# Nanobody design against a GCN5 family acetyltransferase

Target, a GCN5 family acetyltransferase from Bacillota: MILETPRLILRKISTGDYQGISRILQDAEVMYAWGHAFSDQEVTAWINENIMRYERDGYSYWAVIEKSSGQLIGVCGIIAESADNEDYVGIGYIFNKAFWHQGLAFESANACKSYALHTLKIPELTAQIIPENFSSRNLAEKLDMSVMKQFNRLYRGKLVPHILYGCSK

Starting nanobody, numbered sequentially along the chain: EVQLVESGGGLVQPGGSLRLSCTASGMILSDNSMGWYRQAPGNQRELAATINTKGYTYYADSVKGRFTISRDKNTVYLQMNSLKPEDTAVYYCHLTNWYGLSPTEMYWGQGTQVTVSS

Folding the sequences together gives this model.
């Protein structure tokens, strides 16, 4: 267990989480902001990359478990990332669509923010969000994050605009 | 798009060595990692080793001390020493282009068979 909130437990992802994570990452509606739903092999690789990052960084995406059901309902965590050739530590969250609009993404992301800034002593936490992802932008604002800049990412041969949000202690 | 071509597999006796190579071509982002996963019959594909463009490496516990990953630009090598029968698997070269919080572009080679038996 990494973090606990009133309704949620955040813990390290393991290879046993494949089915629960597949339900999220293979849903095209959930993954529209990521440009594609993942194949079976992509889910496996994603899981293993997170497990490797726990060793490398001490953090990555964590499994979000609903206490009442024991169900894996999302992933949320603190991620080493780059933007515009600069290194950042960001927050990320992807939730099963059945659990949207219940304040659960905010509950987990807010706990991750506090852990990053106060326990891990990370001086600045960021989020990289496409402009059309209004729900994630609203969440960043609820987390008291502000726009730092705009930049483009090359994704499958196309430049995709992104907004960099940030906050500090 | 990224294409991955791996080579170097084969049949080897326990205690032997093999060297795998993989060359990536296409749209490779400056923030990427390359590595090797393996899949034995009846098992899930598992990570063996990875290396990023800054030289950070990671090894599964099952191969630490026996496998060494290295990289020259877009070619990655896996030196496999002291091979055991449990290393028998199809080895898949892997490249991830990283987009911030998203591991969204992941590419796989066709795989190369490594068989360790007497």
């Amino acid at each position: 267990m990494i973090l606990e909130t009133p309704r949620l437990i955040l813990r390290k992802i393991s290879t046993g989480d494949y089915q629960g994570i597949s339900r999220i990452l293979q849903d095209a509606e959930v993954m529209y902001a990521w440009g594609h739903a993942f194949s079976d092999q992509e889910v496996t690789a994603w899981i293993n990359e997170n497990i490797m990052r726990y060793e490398r960084d001490g953090y990555s995406y964590w499994a979000v478990i609903e206490k009442s059901s024991g169900q894996l309902i999302g992933v949320c965590g603190i991620i080493a990332e780059s933007a515009d050739n600069e290194d950042y530590v960001g927050i990320g969250y992807i939730f099963n669509k059945a659990f949207w609009h219940q304040g659960l993404a905010f509950e987990s992301a807010n706990a991750c923010k506090s852990y990053a800034l106060h326990t891990l002593k990370i001086p600045e936490l960021t989020a990289q969000i496409i402009p059309e992802n209004f729900s994630s932008r609203n969440l960043a604002e609820k987390l008291d994050m502000s726009v730092m800049k705009q930049f483009n990412r090359l994704y499958r041969g196309k430049l995709v605009p992104h907004i960099l949000y940030g906050c500090s202690k | 798009e990224v294409q991955l071509v791996e080579s170097g597999g084969g049949l080897v006796q326990p205690g032997g060595s093999l060297r795998l190579s993989c060359t990536a071509s296409g749209m490779i982002l400056s923030d990427n990692s390359m590595g090797w996963y393996r899949q034995a019959p009846g098992n899930q594909r598992e990570l063996a080793a990875t290396i990023n463009t800054k030289g950070y490496t990671y090894y599964a516990d099952s191969v630490k001390g026996r496998f060494t990953i290295s990289r020259d630009k877009n070619t990655v090598y896996l030196q496999m020493n002291s091979l055991k029968p449990e290393d028998t698997a199809v080895y898949y070269c892997h490249l991830t282009n990283w987009y911030g919080l998203s591991p969204t572009e992941m590419y796989w080679g066709q795989g190369t068979q490594v068989t360790v038996s007497s």

All structures and binding outcomes here were computed rather than measured.

## 1. Gly100→Lys and Pro103→Ile

We tried Gly100→Lys and Pro103→Ile in the binder's CDR3; predicted binding held about steady. Glycine had only grazed the target, whereas lysine lay against target Gln128 and hydrogen-bonded to its backbone. Isoleucine kept proline's contact with target Phe38 and added Glu42. The added contacts brought no clear benefit, so the starting design stayed.

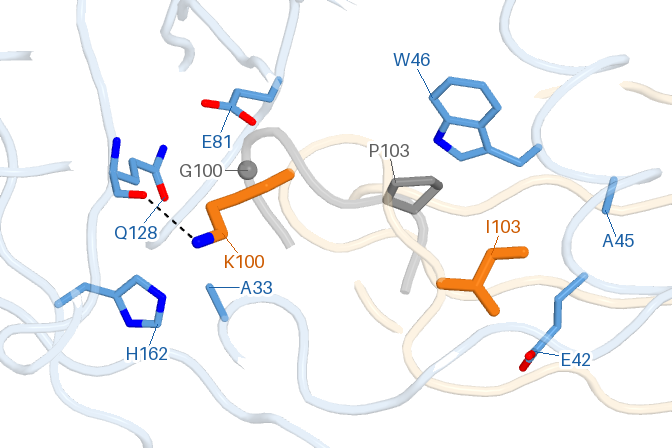
Gly100→Lys and Pro103→Ile near target Glu42, Glu81 and Gln128, with old side chains gray, new ones orange and target residues blue. The close-ups each come from a single predicted structure, whose polar contacts are dashed; a bond that most other predictions lack is treated as absent in the text.

## 2. Tyr56→Asp and Gly100→Asn

When we introduced Tyr56→Asp in CDR2 and Gly100→Asn in CDR3, we saw tighter predicted binding. Tyrosine had lacked a consistent partner, but aspartate met target Met52 and formed a salt bridge with target Arg56. Asparagine rested against target Glu81 and hydrogen-bonded to the backbone of Ser82. Either new polar pairing could have helped, and both swaps were carried forward.

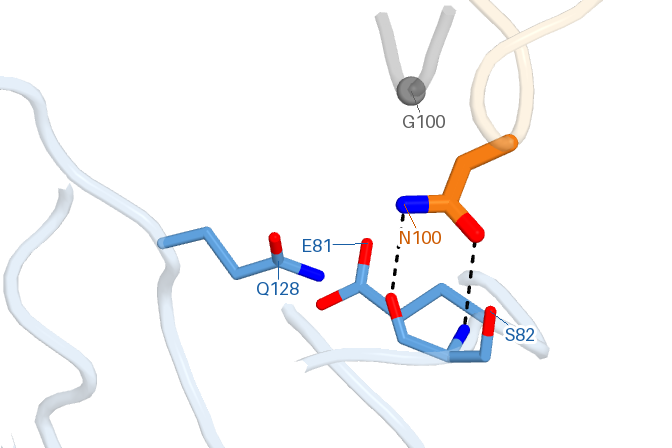
Gly100→Asn near target Glu81, Ser82 and Gln128, with the old binder laid onto the new pose.

## 3. Leu29→Glu and Met106→Tyr

The candidate with Leu29→Glu and Met106→Tyr probably bound far less strongly, per the model. In CDR1, leucine had made no lasting target contact, while in CDR3 methionine had lain against target Gln41 and Glu42. The new complex could not be placed reliably, so no contacts explained the loss. Neither swap was kept.

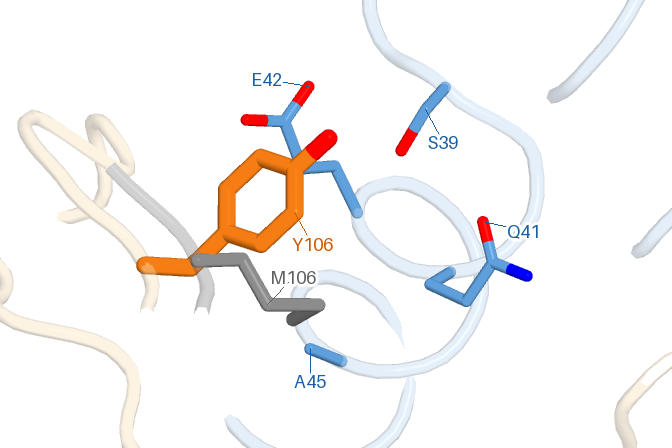
Met106→Tyr near target Ser39, Gln41, Glu42 and Ala45.

## 4. Tyr99→Glu

Predicted affinity after Tyr99→Glu stood above that of the best design so far. This CDR3 tyrosine had hydrogen-bonded to target Gln128 and leaned on Arg153. Glutamate gave up the glutamine but formed a salt bridge with the arginine, suggesting that a complementary charge was worth more here than a ring. Binder Asn52 also gained a hydrogen bond to target Glu49, and binder Lys54 reached target Arg56. The swap was kept.

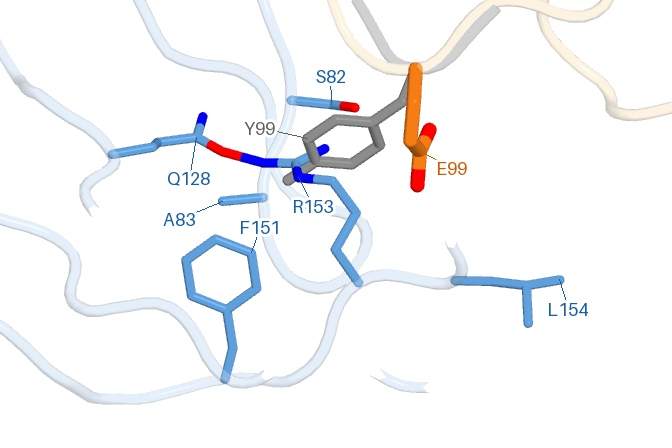
Tyr99→Glu near target Gln128, Arg153 and Leu154.

## 5. Asp56→Arg and Glu105→Val

We tried Asp56→Arg and Glu105→Val; modelled binding dropped sharply. The new CDR2 arginine still touched target Met52 and Arg56, but the salt bridge was gone, as was binder Asn52's bond to target Glu49. Binder position 105 in CDR3 only brushed target Arg156 with either side chain. Charge reversal seemed the likelier cause, although it was not isolated. Both swaps were discarded.

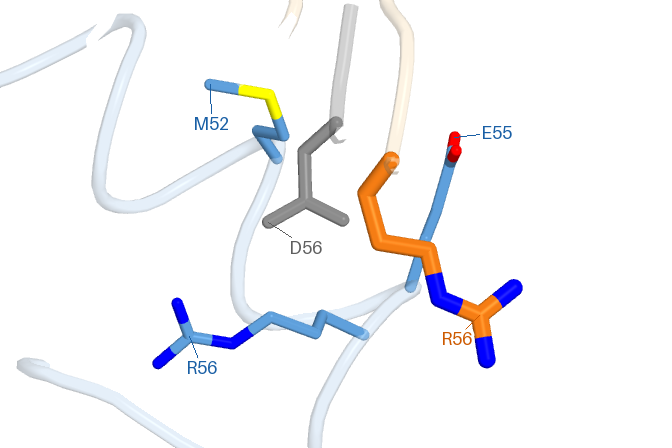
Binder Asp56→Arg near target Met52, Glu55 and Arg56.

## 6. Tyr58→Leu

Introducing Tyr58→Leu in CDR2 gave tighter predicted binding. Like tyrosine, leucine sat against Asn48, Ile51 and Met52 on a target helix. In the binder's framework, Tyr37 gained contact with target Thr44 and a hydrogen bond to target Asn48, which binder Leu47 stopped touching. The smaller hydrophobic side chain may have let the helix settle more comfortably against the nanobody. Leucine was carried forward.

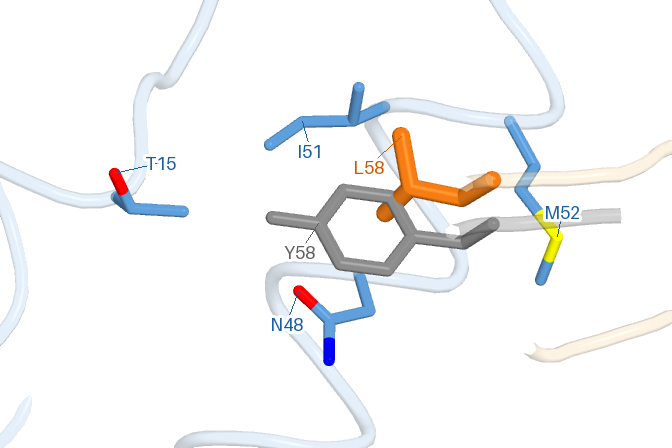
Tyr58→Leu near target Asn48, Ile51 and Met52.

## 7. Pro103→Ala

The Pro103→Ala candidate was expected to bind much less strongly. Proline had nestled against target Phe38 and Glu42, with its backbone hydrogen-bonded to target His36. Alanine scarcely reached them, and binder Ser102 lost its hydrogen bond to target Tyr155. Proline's ring probably both filled this spot and restrained the shape of CDR3, and it was retained.

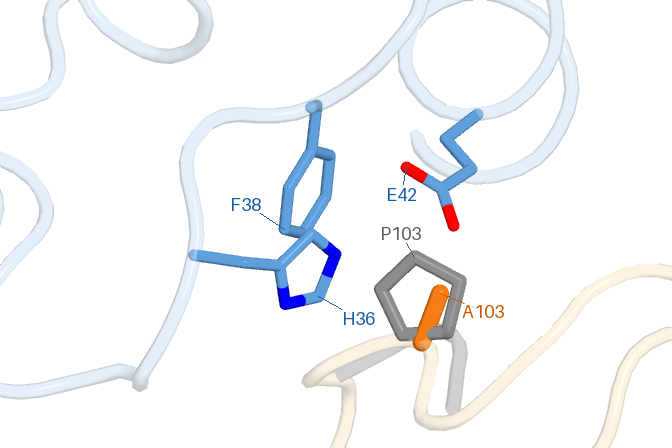
Pro103→Ala near target His36, Phe38 and Glu42.

## 8. Pro103→Met

Computed affinity after Pro103→Met stood far below that of the best design so far. Methionine left proline's partners for target Trp34, Tyr155 and His162. The backbone bond to target His36 disappeared, along with binder Asn100's bond to target Ser82. Together with the alanine result, this suggested that hydrophobic bulk could not replace proline's geometry. The swap was dropped.

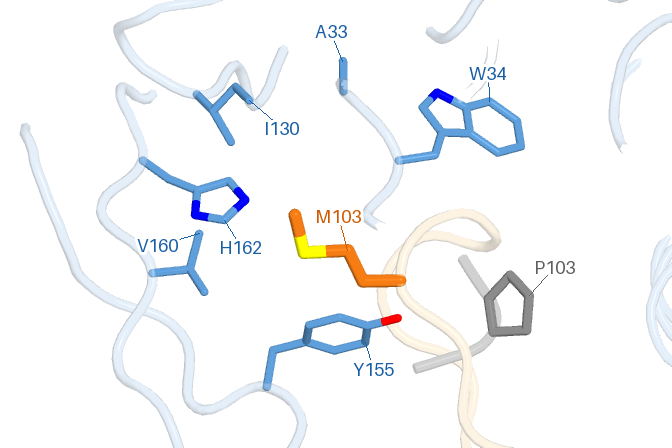
Pro103→Met near target Trp34, Tyr155 and His162, with the old binder laid onto the new pose.

## 9. Thr57→Arg

We tried Thr57→Arg; binding held roughly steady, per the model. Both side chains merely skimmed target Met52. This CDR2 position apparently lay far enough outside the interface to accept a long, charged residue without profiting from it. Threonine stayed.

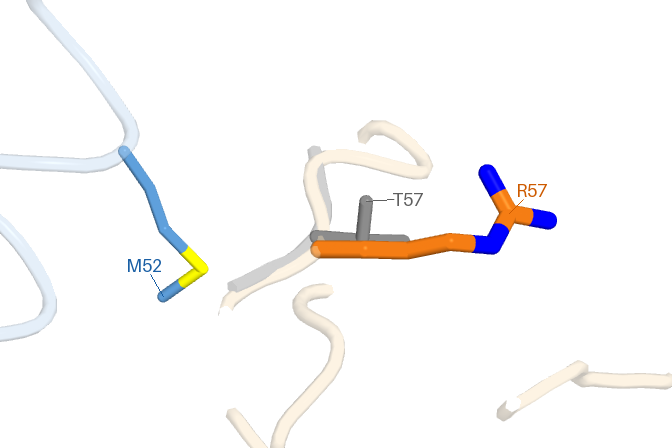
Thr57→Arg near target Met52.

## 10. Thr57→Ala and Leu101→Val

When we introduced Thr57→Ala and Leu101→Val, we saw much looser predicted binding. Alanine lost only threonine's marginal contact. In CDR3, leucine had fitted among target Glu49, Arg53, Tyr61 and Ile79, with a backbone hydrogen bond to target Trp46. Valine still touched most of this site but lost Glu49 and that bond. Its shorter reach was a plausible cause, though the paired swaps left this open. Neither was kept.

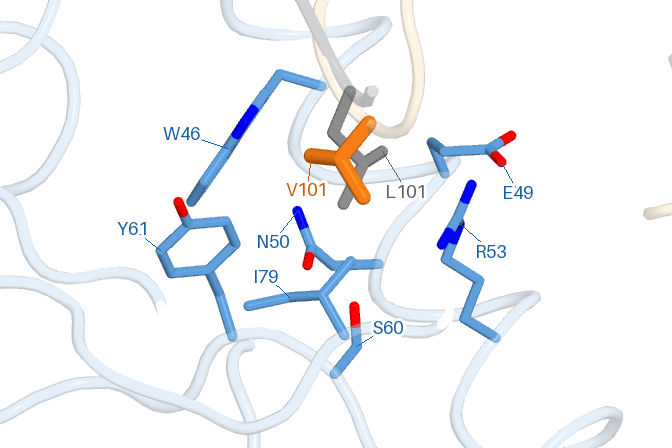
Leu101→Val near target Trp46, Glu49, Arg53, Tyr61 and Ile79.

## 11. Lys54→Arg and Leu58→Asn

The candidate carrying Lys54→Arg and Leu58→Asn in CDR2 was predicted to bind less strongly. Arginine kept lysine's contact with target Arg56 but brought like charges close together. Asparagine exchanged leucine's packing against target Asn48, Ile51 and Met52 for a hydrogen bond to Asn48. Binder Asp56 also lost its salt bridge. Repulsion, lost packing or both could have been responsible, and the pair was set aside.

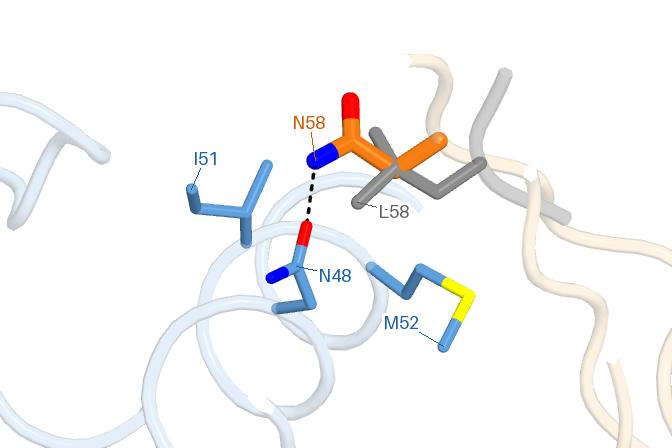
Leu58→Asn near target Asn48, Ile51 and Met52.

## 12. Asn100→Met and Leu101→Phe

Modelled affinity after Asn100→Met and Leu101→Phe stood far below that of the best design so far. Methionine lay against target Gln128, Arg153 and His162 but lacked asparagine's hydrogen bonds to target Ser82 and Gln128. Phenylalanine preserved leucine's contacts and added target Asn50, while binder Tyr37 lost its hold on target Thr44 and Asn48. The missing polar bonds or crowding by the ring may have outweighed the new contacts. Both swaps were dropped.

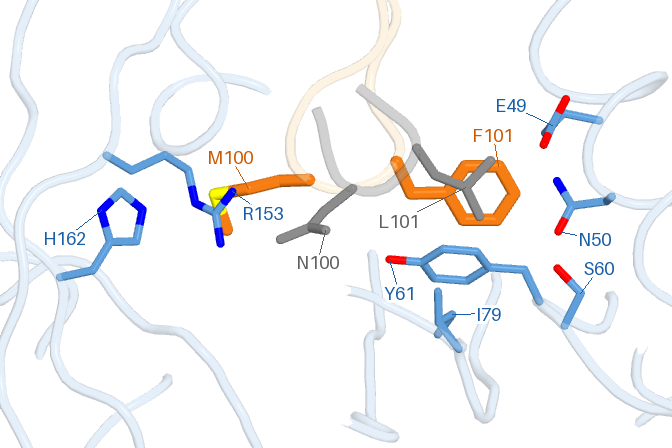
Leu101→Phe and Asn100→Met near target Glu49, Asn50, Tyr61, Ile79, Arg153 and His162.

## 13. Glu99→Gln and Leu101→Lys

We tried Glu99→Gln and Leu101→Lys; predicted binding fell steeply. Neutral glutamine lost the salt bridge to target Arg153 and only grazed Leu154 and Tyr155. Lysine hydrogen-bonded to the backbone of target Ala80, but lost the bond to Trp46 and put a positive charge beside target Arg53. Each swap plausibly worsened the charge match with a target arginine, and neither was retained.

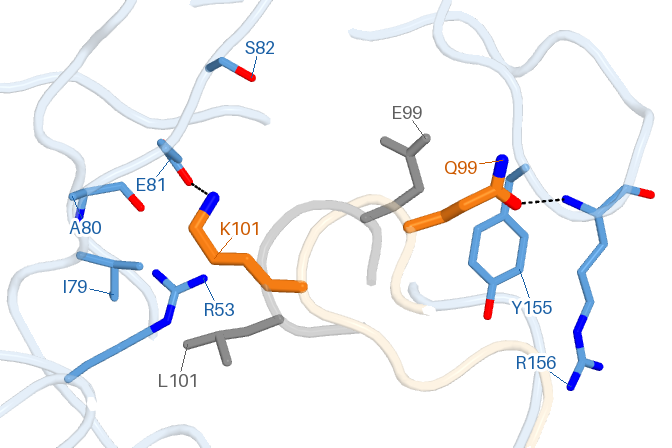
Leu101→Lys and Glu99→Gln near target Arg53, Ile79, Ala80 and Tyr155.

## 14. Leu58→Asn

Introducing Leu58→Asn alone gave looser predicted binding. As in candidate 11, a hydrogen bond to target Asn48 replaced leucine's packing along the helix. Binder Tyr37 and Asn52 again lost their hydrogen bonds, and binder Asp56 its salt bridge. Those losses therefore did not require Lys54→Arg, and leucine's nonpolar contact probably supported the surrounding polar ones. Leucine stayed.

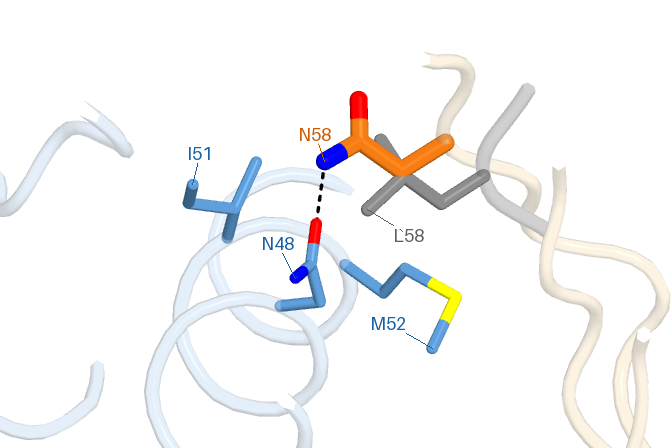
Leu58→Asn beside target Asn48, Ile51 and Met52.

## 15. Ser102→Thr and Met106→Ile

The candidate with Ser102→Thr and Met106→Ile in CDR3 probably bound more strongly, per the model. Threonine stayed against target Trp34 but gave up serine's packing and hydrogen bond with Tyr155. Isoleucine kept methionine's contacts with target Gln41 and Glu42, and binder Trp108 gained a hydrogen bond to Gln41. These contacts did not clearly explain the gain, though the β-branched side chains may have stiffened the loop. Both were carried forward.

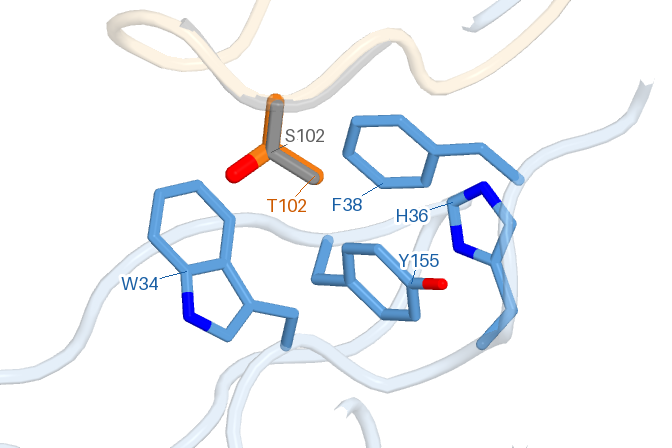
Ser102→Thr near target Trp34, His36, Phe38 and Tyr155.

## 16. Leu58→Phe

Predicted affinity after Leu58→Phe stood far below that of the best design so far. The ring kept target Ile51 and Met52 but traded Asn48 for Glu55. Binder Lys64 gained a salt bridge to target Glu55, while binder Thr50 lost target Met52 and binder Asn52 lost its bond to target Glu49. As with the original tyrosine, an aromatic ring seemed to fit this helix less well than leucine. The swap was discarded.

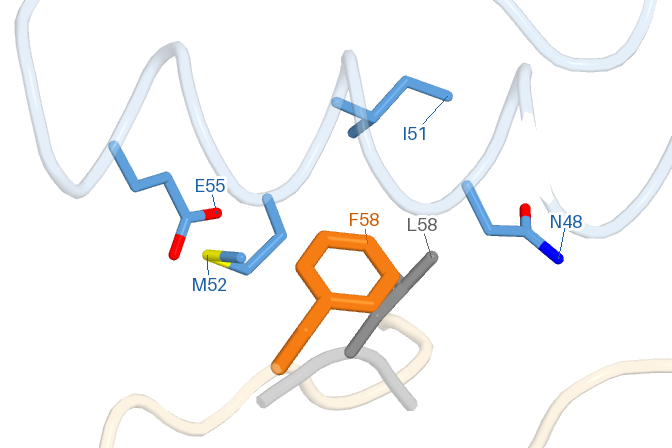
Leu58→Phe near target Asn48, Ile51, Met52 and Glu55.

## The final design and the target's preferences

Candidate 15 was the best overall, with far stronger predicted binding than the start and a confidently modelled interface. It carried Tyr56→Asp, Tyr58→Leu, Tyr99→Glu, Gly100→Asn, Ser102→Thr and Met106→Ile.

Final sequence: EVQLVESGGGLVQPGGSLRLSCTASGMILSDNSMGWYRQAPGNQRELAATINTKGDTLYADSVKGRFTISRDKNTVYLQMNSLKPEDTAVYYCHLTNWENLTPTEIYWGQGTQVTVSS

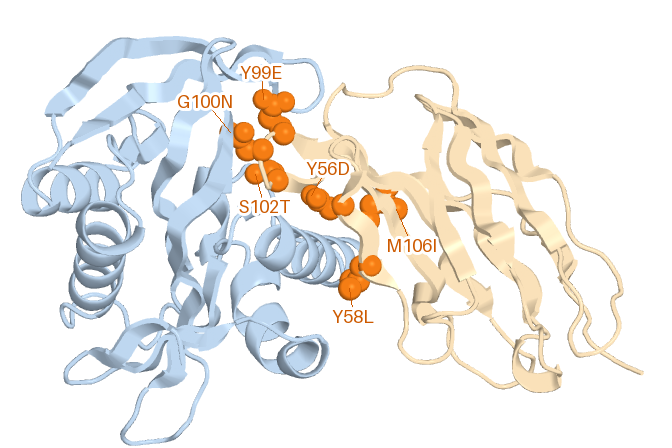
The whole final complex, with the target pale blue, the binder pale orange and side chains that differ from the start as orange spheres.

The predictions favored acidic binder residues facing target arginines: Glu99 opposite Arg153, and Asp56 opposite Arg56. They also favored medium-sized aliphatic side chains, with binder Leu58 on target Asn48, Ile51 and Met52, and binder Leu101 among target Glu49, Arg53, Tyr61 and Ile79. Elsewhere in CDR3, the preferred design had a hydrogen-bonding asparagine at 100, a rigid proline at 103, and β-branched residues at 102 and 106. The evidence was clearest at binder positions 58, 99 and 103, since the others changed only in pairs.

The models argued against aromatic rings or asparagine at binder position 58 and against replacing Pro103. Less directly, they disfavored positive charge at binder 56 or 101 and changing the size of Leu101. New contacts often failed to compensate for disturbed neighbors, so the predictions favored swaps that left existing pairings intact, notably the hydrogen bond from binder Asn52 to target Glu49.